# Reading a Helical Interface: A Two-Helix Minibinder on a YbaB/EbfC Family Protein

## The Covered Surface

The surface covered by this binder was mostly helical. Along it ran a greasy strip of leucine, methionine, valine and alanine, with two tryptophans toward one end. Arginines, lysines and acidic residues bordered the strip, so a binder here needed apolar side chains along its center and well-placed charges or polar groups at its edges. The target was a YbaB/EbfC DNA-binding family protein from Pseudonocardiaceae; proteins of this family are small bacterial DNA-binding proteins.

The binder was a minibinder of 74 residues, with two helices joined by a short loop. Every structure and every outcome below was computed by a predictive model, not measured, and real binding may differ.

Target sequence: MASGYNRHMAEPRWDGLLSGDPGQAERGIDDWVEGMRNRADRLKALRDQMEQIRVTETSVNGAVVVTVDSTGSPVDVRFTDRAASVRPDDLGRLFMSTLNAARARIAGEVRAATESQVGDDLPDTRRMVVDAYRDRFGDTPPPAPRARRHVDDDFGDDSYLR

Starting binder sequence: MSEKEFLEKILKILEKFEKETNKAYDEIEKEAEDFDDDGDPISVITKGLLQILLKELKFPQKKIKKLIKKIKKL

This is the structural model for those sequences.
Amino acid sequence: MASGYNRHMAEPRWDGLLSGDPGQAERGIDDWVEGMRNRADRLKALRDQMEQIRVTETSVNGAVVVTVDSTGSPVDVRFTDRAASVRPDDLGRLFMSTLNAARARIAGEVRAATESQVGDDLPDTRRMVVDAYRDRFGDTPPPAPRARRHVDDDFGDDSYLR
Amino acid sequence: MSEKEFLEKILKILEKFEKETNKAYDEIEKEAEDFDDDGDPISVITKGLLQILLKELKFPQKKIKKLIKKIKKL
């Protein structure tokens, strides 16, 4: 019963192979094999898409720009001219808050990639991917495009950068 | 079509399916080897999903083998 509802567990129709229409049986088997290859191809495409994920976050004062990959590792950090007026200790905290804001967006990017590649026809796949990234990087991407309260005392609020 | 010709067609279909299923299994197995169990989240998830596909291929592989042997004895 349960295997009939899971596309990963679907199997070719074996009944009547020797007593039925050989052409129809062959087409059913061919379709099933093609389906399995398509599933594998879509999973590999998802991996490739996730490896290309880059999340770039800019601090509210514009001094720090951080890019992370899907593992949460920083792959680029840029300090703008605005960093020249920031104390070194404050710059470090600004970097860390910007890095963490970028990491918080990873789960959303992974969810979008998963929906693009596997959609609704692989729901266990979608849940497994989304849950793994939520557990690693958080439940909700923080909507912090411009405001970092911890570092704002030196630079004012985020309206300055709009 | 004679019974012999029908069985020969079924055997050809099953041998094609065995070859294609084995090829799909080998391709997925090689892809899964590129990923670590305790690597980053992408590697862990992708390997697990590929291993689920490998499980799905095992049952038909065994059934095809048995059917081919059965038909060849006829």

Each step made one or two replacements in the incumbent, the best design so far.

## The Two Ends of the Second Helix

The first step was Pro41Leu, at the start of the binder's second helix. When introduced into this binder, it was predicted to have no real effect on binding, and the incumbent stayed. Pro41 had packed against the target's Tyr133 and Arg136, and Leu41 did the same. Both side chains are apolar and modest in size, which probably explains the tie.

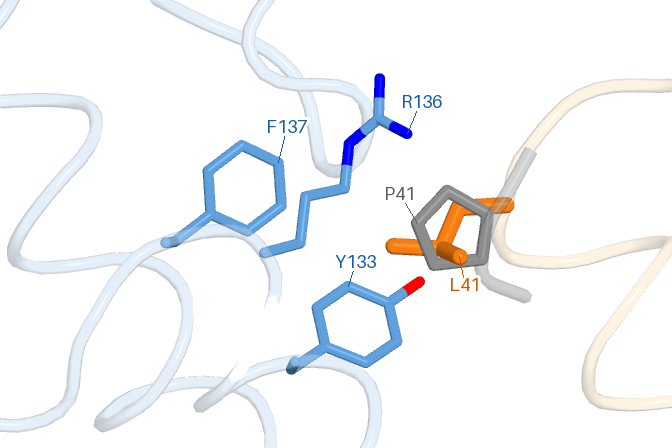
Close-up of Pro41Leu beside the target's Tyr133, Arg136 and Phe137, with the old side chain gray, the new one orange and the target's residues blue. Here and below, any dashes link polar atoms that lie close in one sampled model; only those that persist from model to model count as bonds in the text.

The next step was Leu67Tyr, near the far end of the same helix. Its predicted effect on binding was neutral, so the incumbent was kept. Leu67 had packed against the target's Trp14, while Tyr67 only grazed it. That contact was evidently not critical in the model, perhaps because other binder residues also covered Trp14.

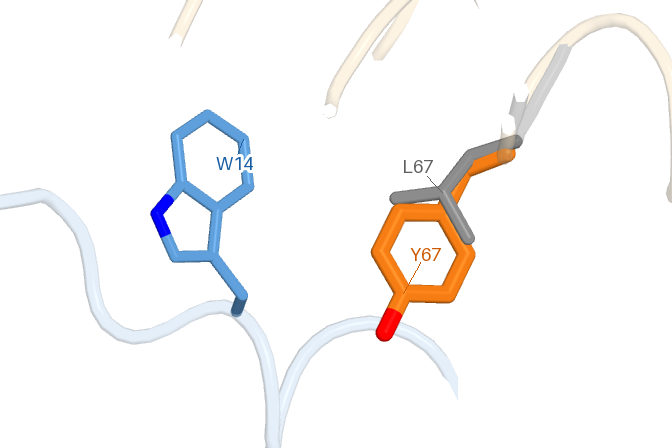
Close-up of Leu67Tyr beside the target's Trp14, with the old binder laid onto the new pose.

One turn earlier in the helix, the following step was Lys63Val. Incorporating it was expected to reduce affinity, and the incumbent stood. Lys63 had lain against the target's Trp14. For Val63 the model gave no reliable placement, so its contacts cannot be read. Valine is shorter and uncharged, and may have been a poorer partner at this edge.

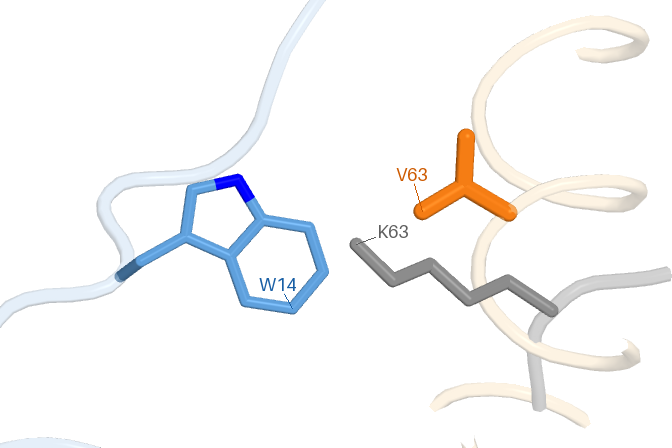
Close-up of Lys63Val beside the target's Trp14.

## The First Helix, the Loop and the Arg39 Edge

This step paired Phe6Ala, near the start of the first helix, with Glu56Leu, midway along the second. Versus the incumbent, the double variant was probably the weaker binder, and it was set aside. Phe6 had packed on the target's Leu18 and Pro22, and Glu56 had formed a salt bridge with the target's Arg39. Neither new side chain was placed with confidence. Losing the large aromatic ring, the charge or both could have been responsible; the pair cannot say which.

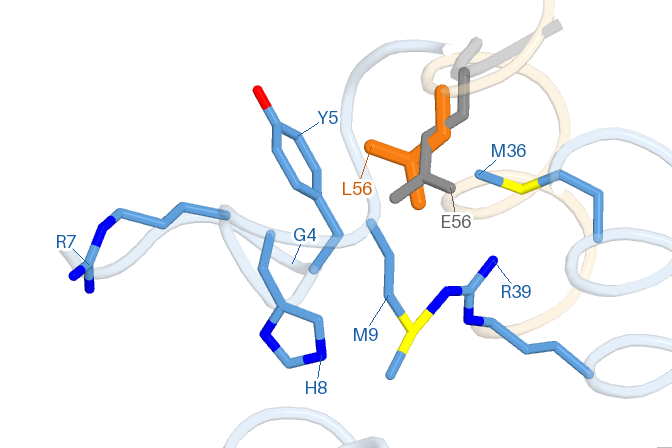
Close-up of Glu56Leu, with the target's Gly4, Tyr5, Arg7, His8, Met9, Met36 and Arg39 drawn.

Next came Asn22Glu, in the first helix, together with Phe35Ile, in the loop between the helices. When introduced into this binder, the pair was predicted to improve binding, and it became the incumbent. Residue 22 had no steady contact with the target before or after. Phe35 had packed on the target's Arg47, and Ile35 still did. Nearby, the binder's Ser43 gained a hydrogen bond to Arg47, while Ile45 lost its packing on Ala132 and Tyr133. These mixed changes do not clearly explain the gain, and it cannot be assigned to either replacement.

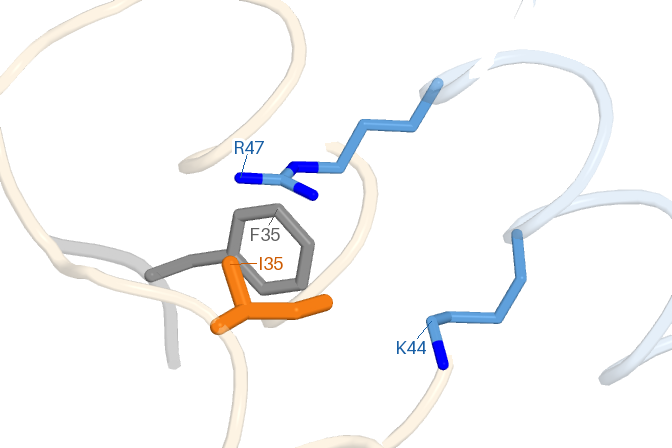
Close-up of Phe35Ile beside the target's Lys44 and Arg47.

The next step was Ile28Met, on the first helix. The predicted effect on binding was detrimental, and the incumbent remained. Ile28 had packed against the target's Ala40, a small residue. Met28 received no dependable placement. Its longer, more flexible side chain may have suited this spot less well.

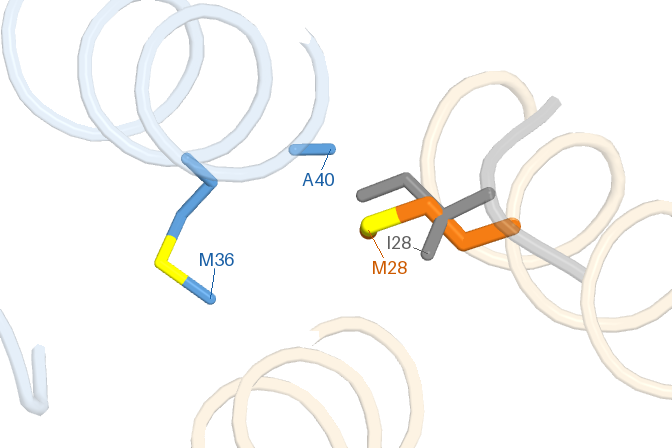
Close-up of Ile28Met beside the target's Met36 and Ala40, with the variant laid onto the earlier design's pose.

## Along the Second Helix, from Tyr133 to Trp32

Pro41Leu was then repeated in the new incumbent. Incorporating it was again expected not to alter affinity, so Pro41 was retained. Leu41 kept the packing on the target's Tyr133 and Arg136 and added Ala132. One more apolar contact made no visible difference, which again suggests that this position accepts either side chain.

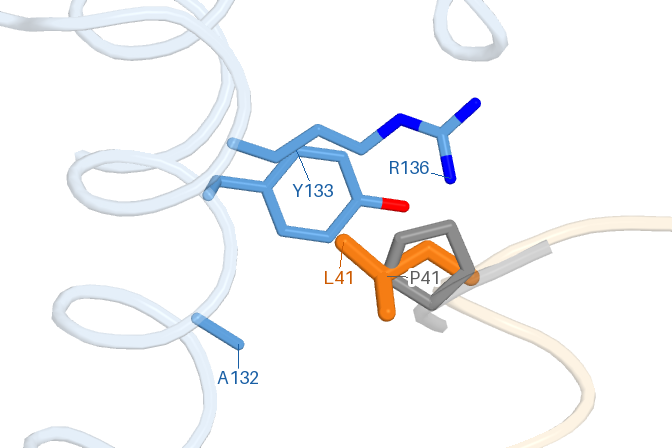
Close-up of Pro41Leu beside the target's Ala132, Tyr133 and Arg136.

Position 56 returned with Glu56Ile, this time alone. Versus the incumbent, the variant was probably an equally good binder, and it was not carried forward. Glu56 had packed on the target's Met36 and formed a salt bridge with Arg39. Ile56 gave up the salt bridge but packed on Met9, Trp32 and Met36. Apolar contact with these greasy residues may have offset the lost charge pairing.

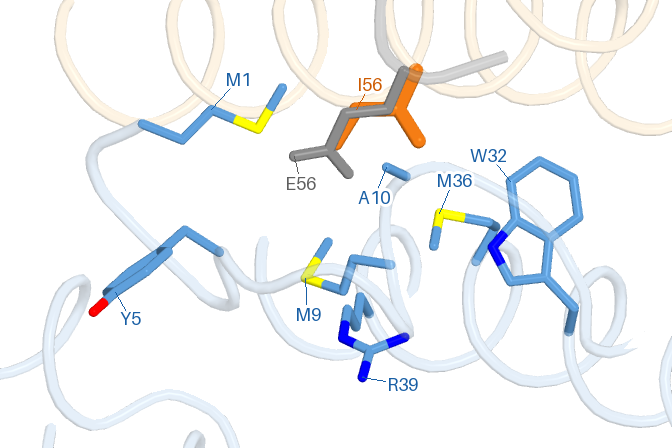
Close-up of Glu56Ile, with the target's Met1, Tyr5, Met9, Ala10, Trp32, Met36 and Arg39 drawn.

Farther along the helix, the next step was Pro60Val. When introduced into this binder, it was predicted to improve binding, and it was carried forward as the new incumbent. Pro60 had packed on the target's Glu11, Pro12 and Trp32; Val60 kept Pro12 and Trp32 but not Glu11. The contacts alone do not account for the gain. Valine generally suits a helix better than proline, so the benefit may have come partly from the binder itself.

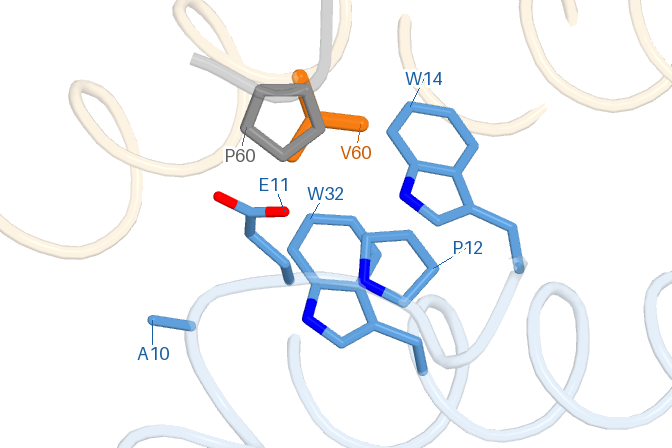
Close-up of Pro60Val beside the target's Ala10, Glu11, Pro12, Trp14 and Trp32.

## The Loop, the Glu11 Edge and the Ala40 Strip

This step combined Ile35Tyr, in the loop, with Phe59Trp, on the second helix. The predicted effect on binding was strongly detrimental, and the incumbent was kept. Tyr35 still packed on the target's Arg47, as Ile35 had. Trp59 packed on the target's Glu11, which Phe59 had hardly reached. Elsewhere, the binder's Ile10 lost contact with Leu18 and Ala24 lost contact with Arg37, although Glu20 gained a salt bridge with Arg37. These changes do not explain so large a loss, and the two replacements cannot be separated.

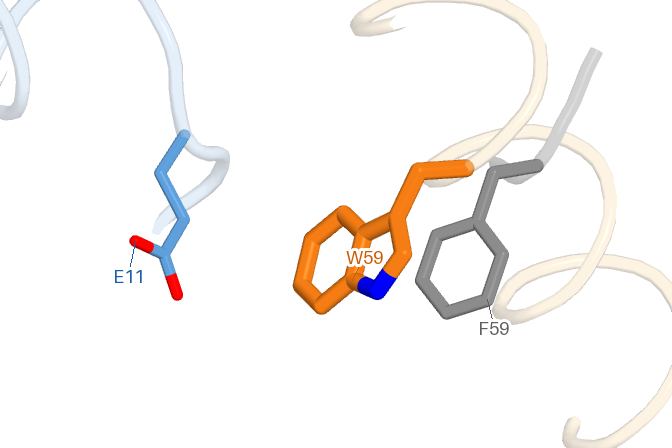
Close-up of Phe59Trp beside the target's Glu11.

Another pair followed: Ile28Ala, on the first helix, and Phe59Tyr, on the second. Incorporating both was expected to reduce affinity by a large margin, and neither was adopted. Ile28 had packed on the target's Ala40, while Phe59 had made only slight contact with Glu11. The model could not place either new side chain reliably. Alanine's smaller apolar surface at position 28 may have contributed, but the share due to each replacement is unknown.

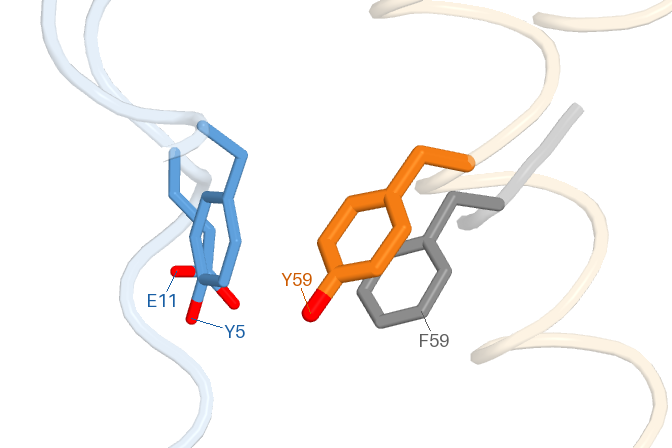
Close-up of Phe59Tyr beside the target's Tyr5 and Glu11.

The next step was Leu53Phe, on the face of the second helix turned toward the target. Versus the incumbent, the variant was probably the weaker binder, and Leu53 stayed. Leu53 had packed on the target's Met36, Arg39 and Ala40. Phe53 kept Arg39 and Ala40, but exchanged Met36 for Leu43. The larger aromatic ring may have fitted this spot less well, even though it found a new apolar neighbor.

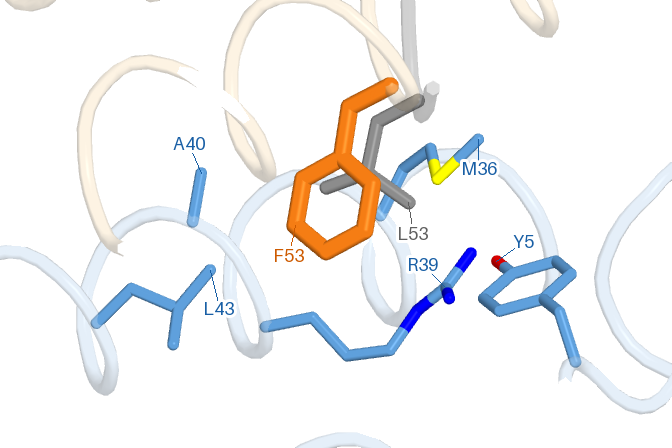
Close-up of Leu53Phe beside the target's Tyr5, Met36, Arg39, Ala40 and Leu43.

## The Target-Facing Side of the First Helix

On the first helix, the next step was Glu31Ile. When introduced into this binder, it was predicted to improve binding, and it became the incumbent. Glu31 had sat near the target's Asp41, placing two negative charges close together. Ile31 packed on the target's Ala40 and Lys44 instead. Elsewhere, the binder's Ile28 gained packing on Met36, and its Asp40 gained a hydrogen bond to Ser70. Replacing a repelling charge with an apolar side chain plausibly helped.

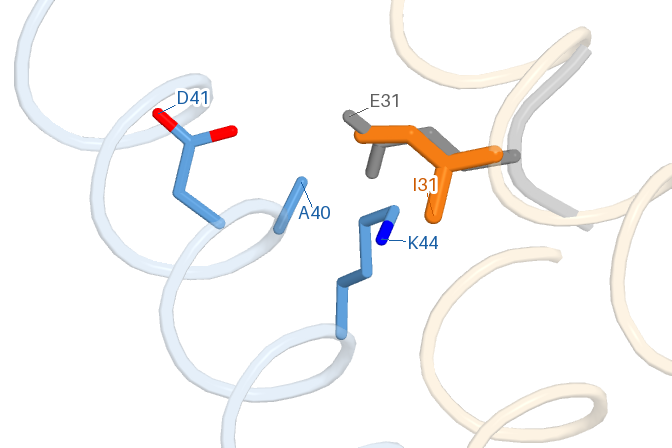
Close-up of Glu31Ile beside the target's Ala40, Asp41 and Lys44.

Two further first-helix replacements came together: Ile13Phe and Thr21His. Their combined effect on binding was predicted to be strongly detrimental, and the incumbent stood. Ile13 had packed on the target's Pro22 and Glu26; Phe13 kept only Glu26. His21 packed on the target's Trp32, which Thr21 had only brushed. The binder also lost the salt bridge from Lys16 to the target's Asp30 and the packing of Leu67 on Trp14. Two bulkier side chains may have disturbed the fit, but their effects cannot be told apart.

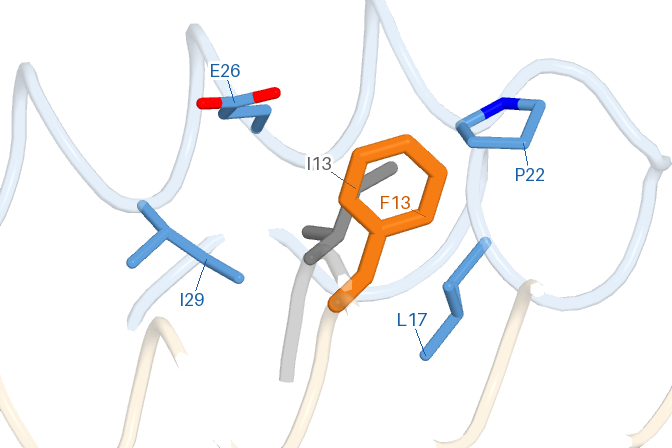
Close-up of Ile13Phe beside the target's Leu17, Pro22, Glu26 and Ile29.

## Thr125, Trp14 and Arg37

The next step was Leu49Gln, on the second helix. Incorporating it was expected to boost affinity, and it was carried forward as the incumbent. Leu49 had packed on the target's Leu43 and Thr125. Gln49 kept the packing on Leu43 and formed a hydrogen bond to Thr125. Two other hydrogen bonds disappeared: one from the backbone of the binder's Gly39 to Arg136, and one from its Asp40 to Ser70. A polar side chain beside a polar threonine is a reasonable explanation for the gain.

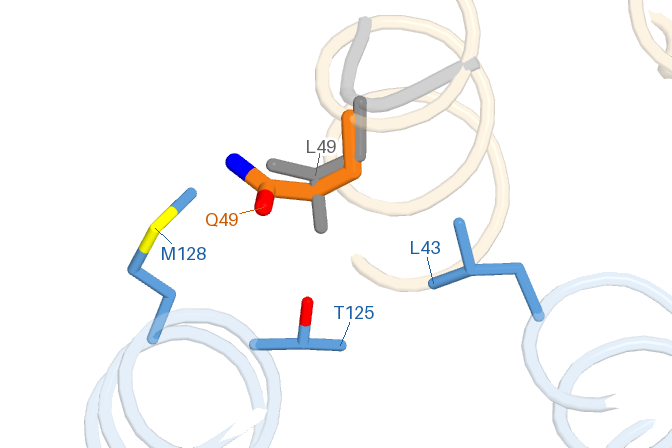
Close-up of Leu49Gln beside the target's Leu43, Thr125 and Met128.

Leu67Tyr was then tried again in this changed setting. Versus the incumbent, the variant was probably an equally good binder, and Leu67 remained. Leu67 now only skimmed the target's Trp14 and Leu18, whereas Tyr67 packed on both. The fuller contact brought no predicted benefit, so this outer position seems to have had little influence.

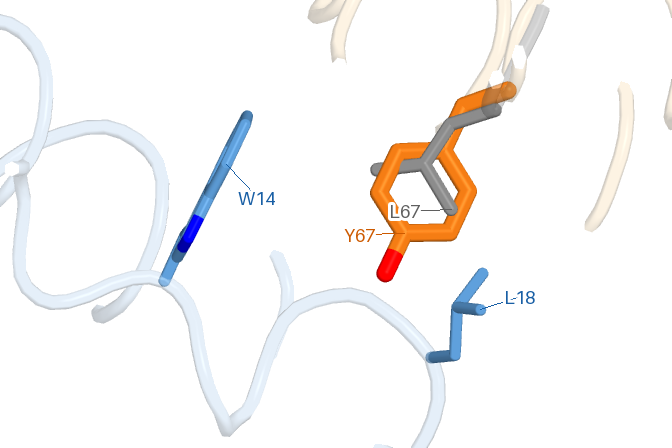
Close-up of Leu67Tyr beside the target's Trp14 and Leu18.

The last step was Glu27Ala, on the first helix. When introduced into this binder, it was predicted to have no real effect on binding, and the incumbent did not change. Glu27 had formed a salt bridge with the target's Arg37, which Ala27 scarcely met. Although the charges were well matched, the pairing apparently added little to the predicted binding.

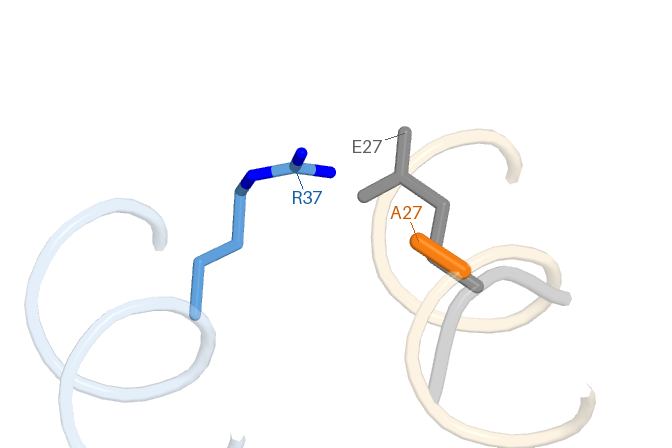
Close-up of Glu27Ala beside the target's Arg37.

The overall best was therefore the design that adopted Leu49Gln. It also carried Asn22Glu, Glu31Ile, Phe35Ile and Pro60Val, and was predicted to bind far better than the starting design.

Final binder sequence: MSEKEFLEKILKILEKFEKETEKAYDEIEKIAEDIDDDGDPISVITKGQLQILLKELKFVQKKIKKLIKKIKKL

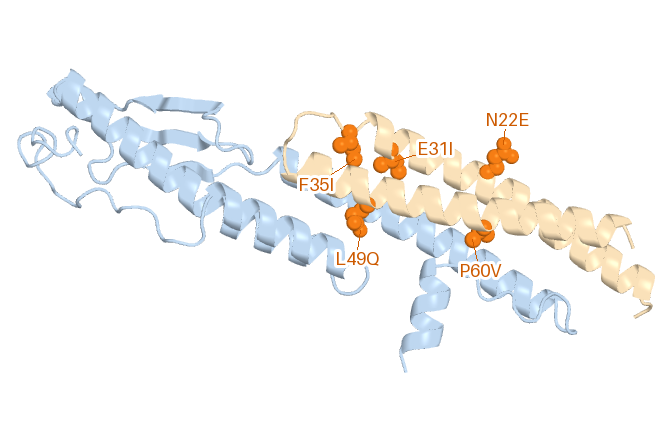
The whole final complex, with the target pale blue, the binder pale orange and the side chains that differ from the start shown as orange spheres.

## What This Target Wants from a Binder

The predictions favored a continuous apolar face on both binder helices. In the final model, Phe6, Ile10, Ile13, Leu14 and Phe17 covered the target's stretch from Pro12 to Val33, while Ile28, Ile31, Leu50, Leu53 and Leu57 followed the strip around Trp32, Met36, Ala40 and Leu43. Shape mattered as well as greasiness: Leu53 was preferred to phenylalanine, and Ile28 to methionine. Larger side chains at 13 and 21 did badly together, as did alanine at 28 paired with tyrosine at 59, but those pairs leave the individual causes open.

Polarity had to match its neighbors. Isoleucine was favored over glutamate at 31, near the target's Asp41, and glutamine over leucine at 49, beside Thr125. Lysine was preferred to valine at 63, where the final model showed it packing on Trp14 and forming a salt bridge with Glu11. Valine was favored over proline at 60. Isoleucine at 35 arrived in a favorable pair, and its replacement by tyrosine came in an unfavorable one, so support for it is suggestive only.

Other positions were forgiving. Proline or leucine served at 41, leucine or tyrosine at 67, glutamate or isoleucine at 56, and glutamate or alanine at 27. The predictions therefore favor protecting the fitted apolar core, avoiding like charges near Asp41, and not assuming that an extra contact or salt bridge at the edge will strengthen binding.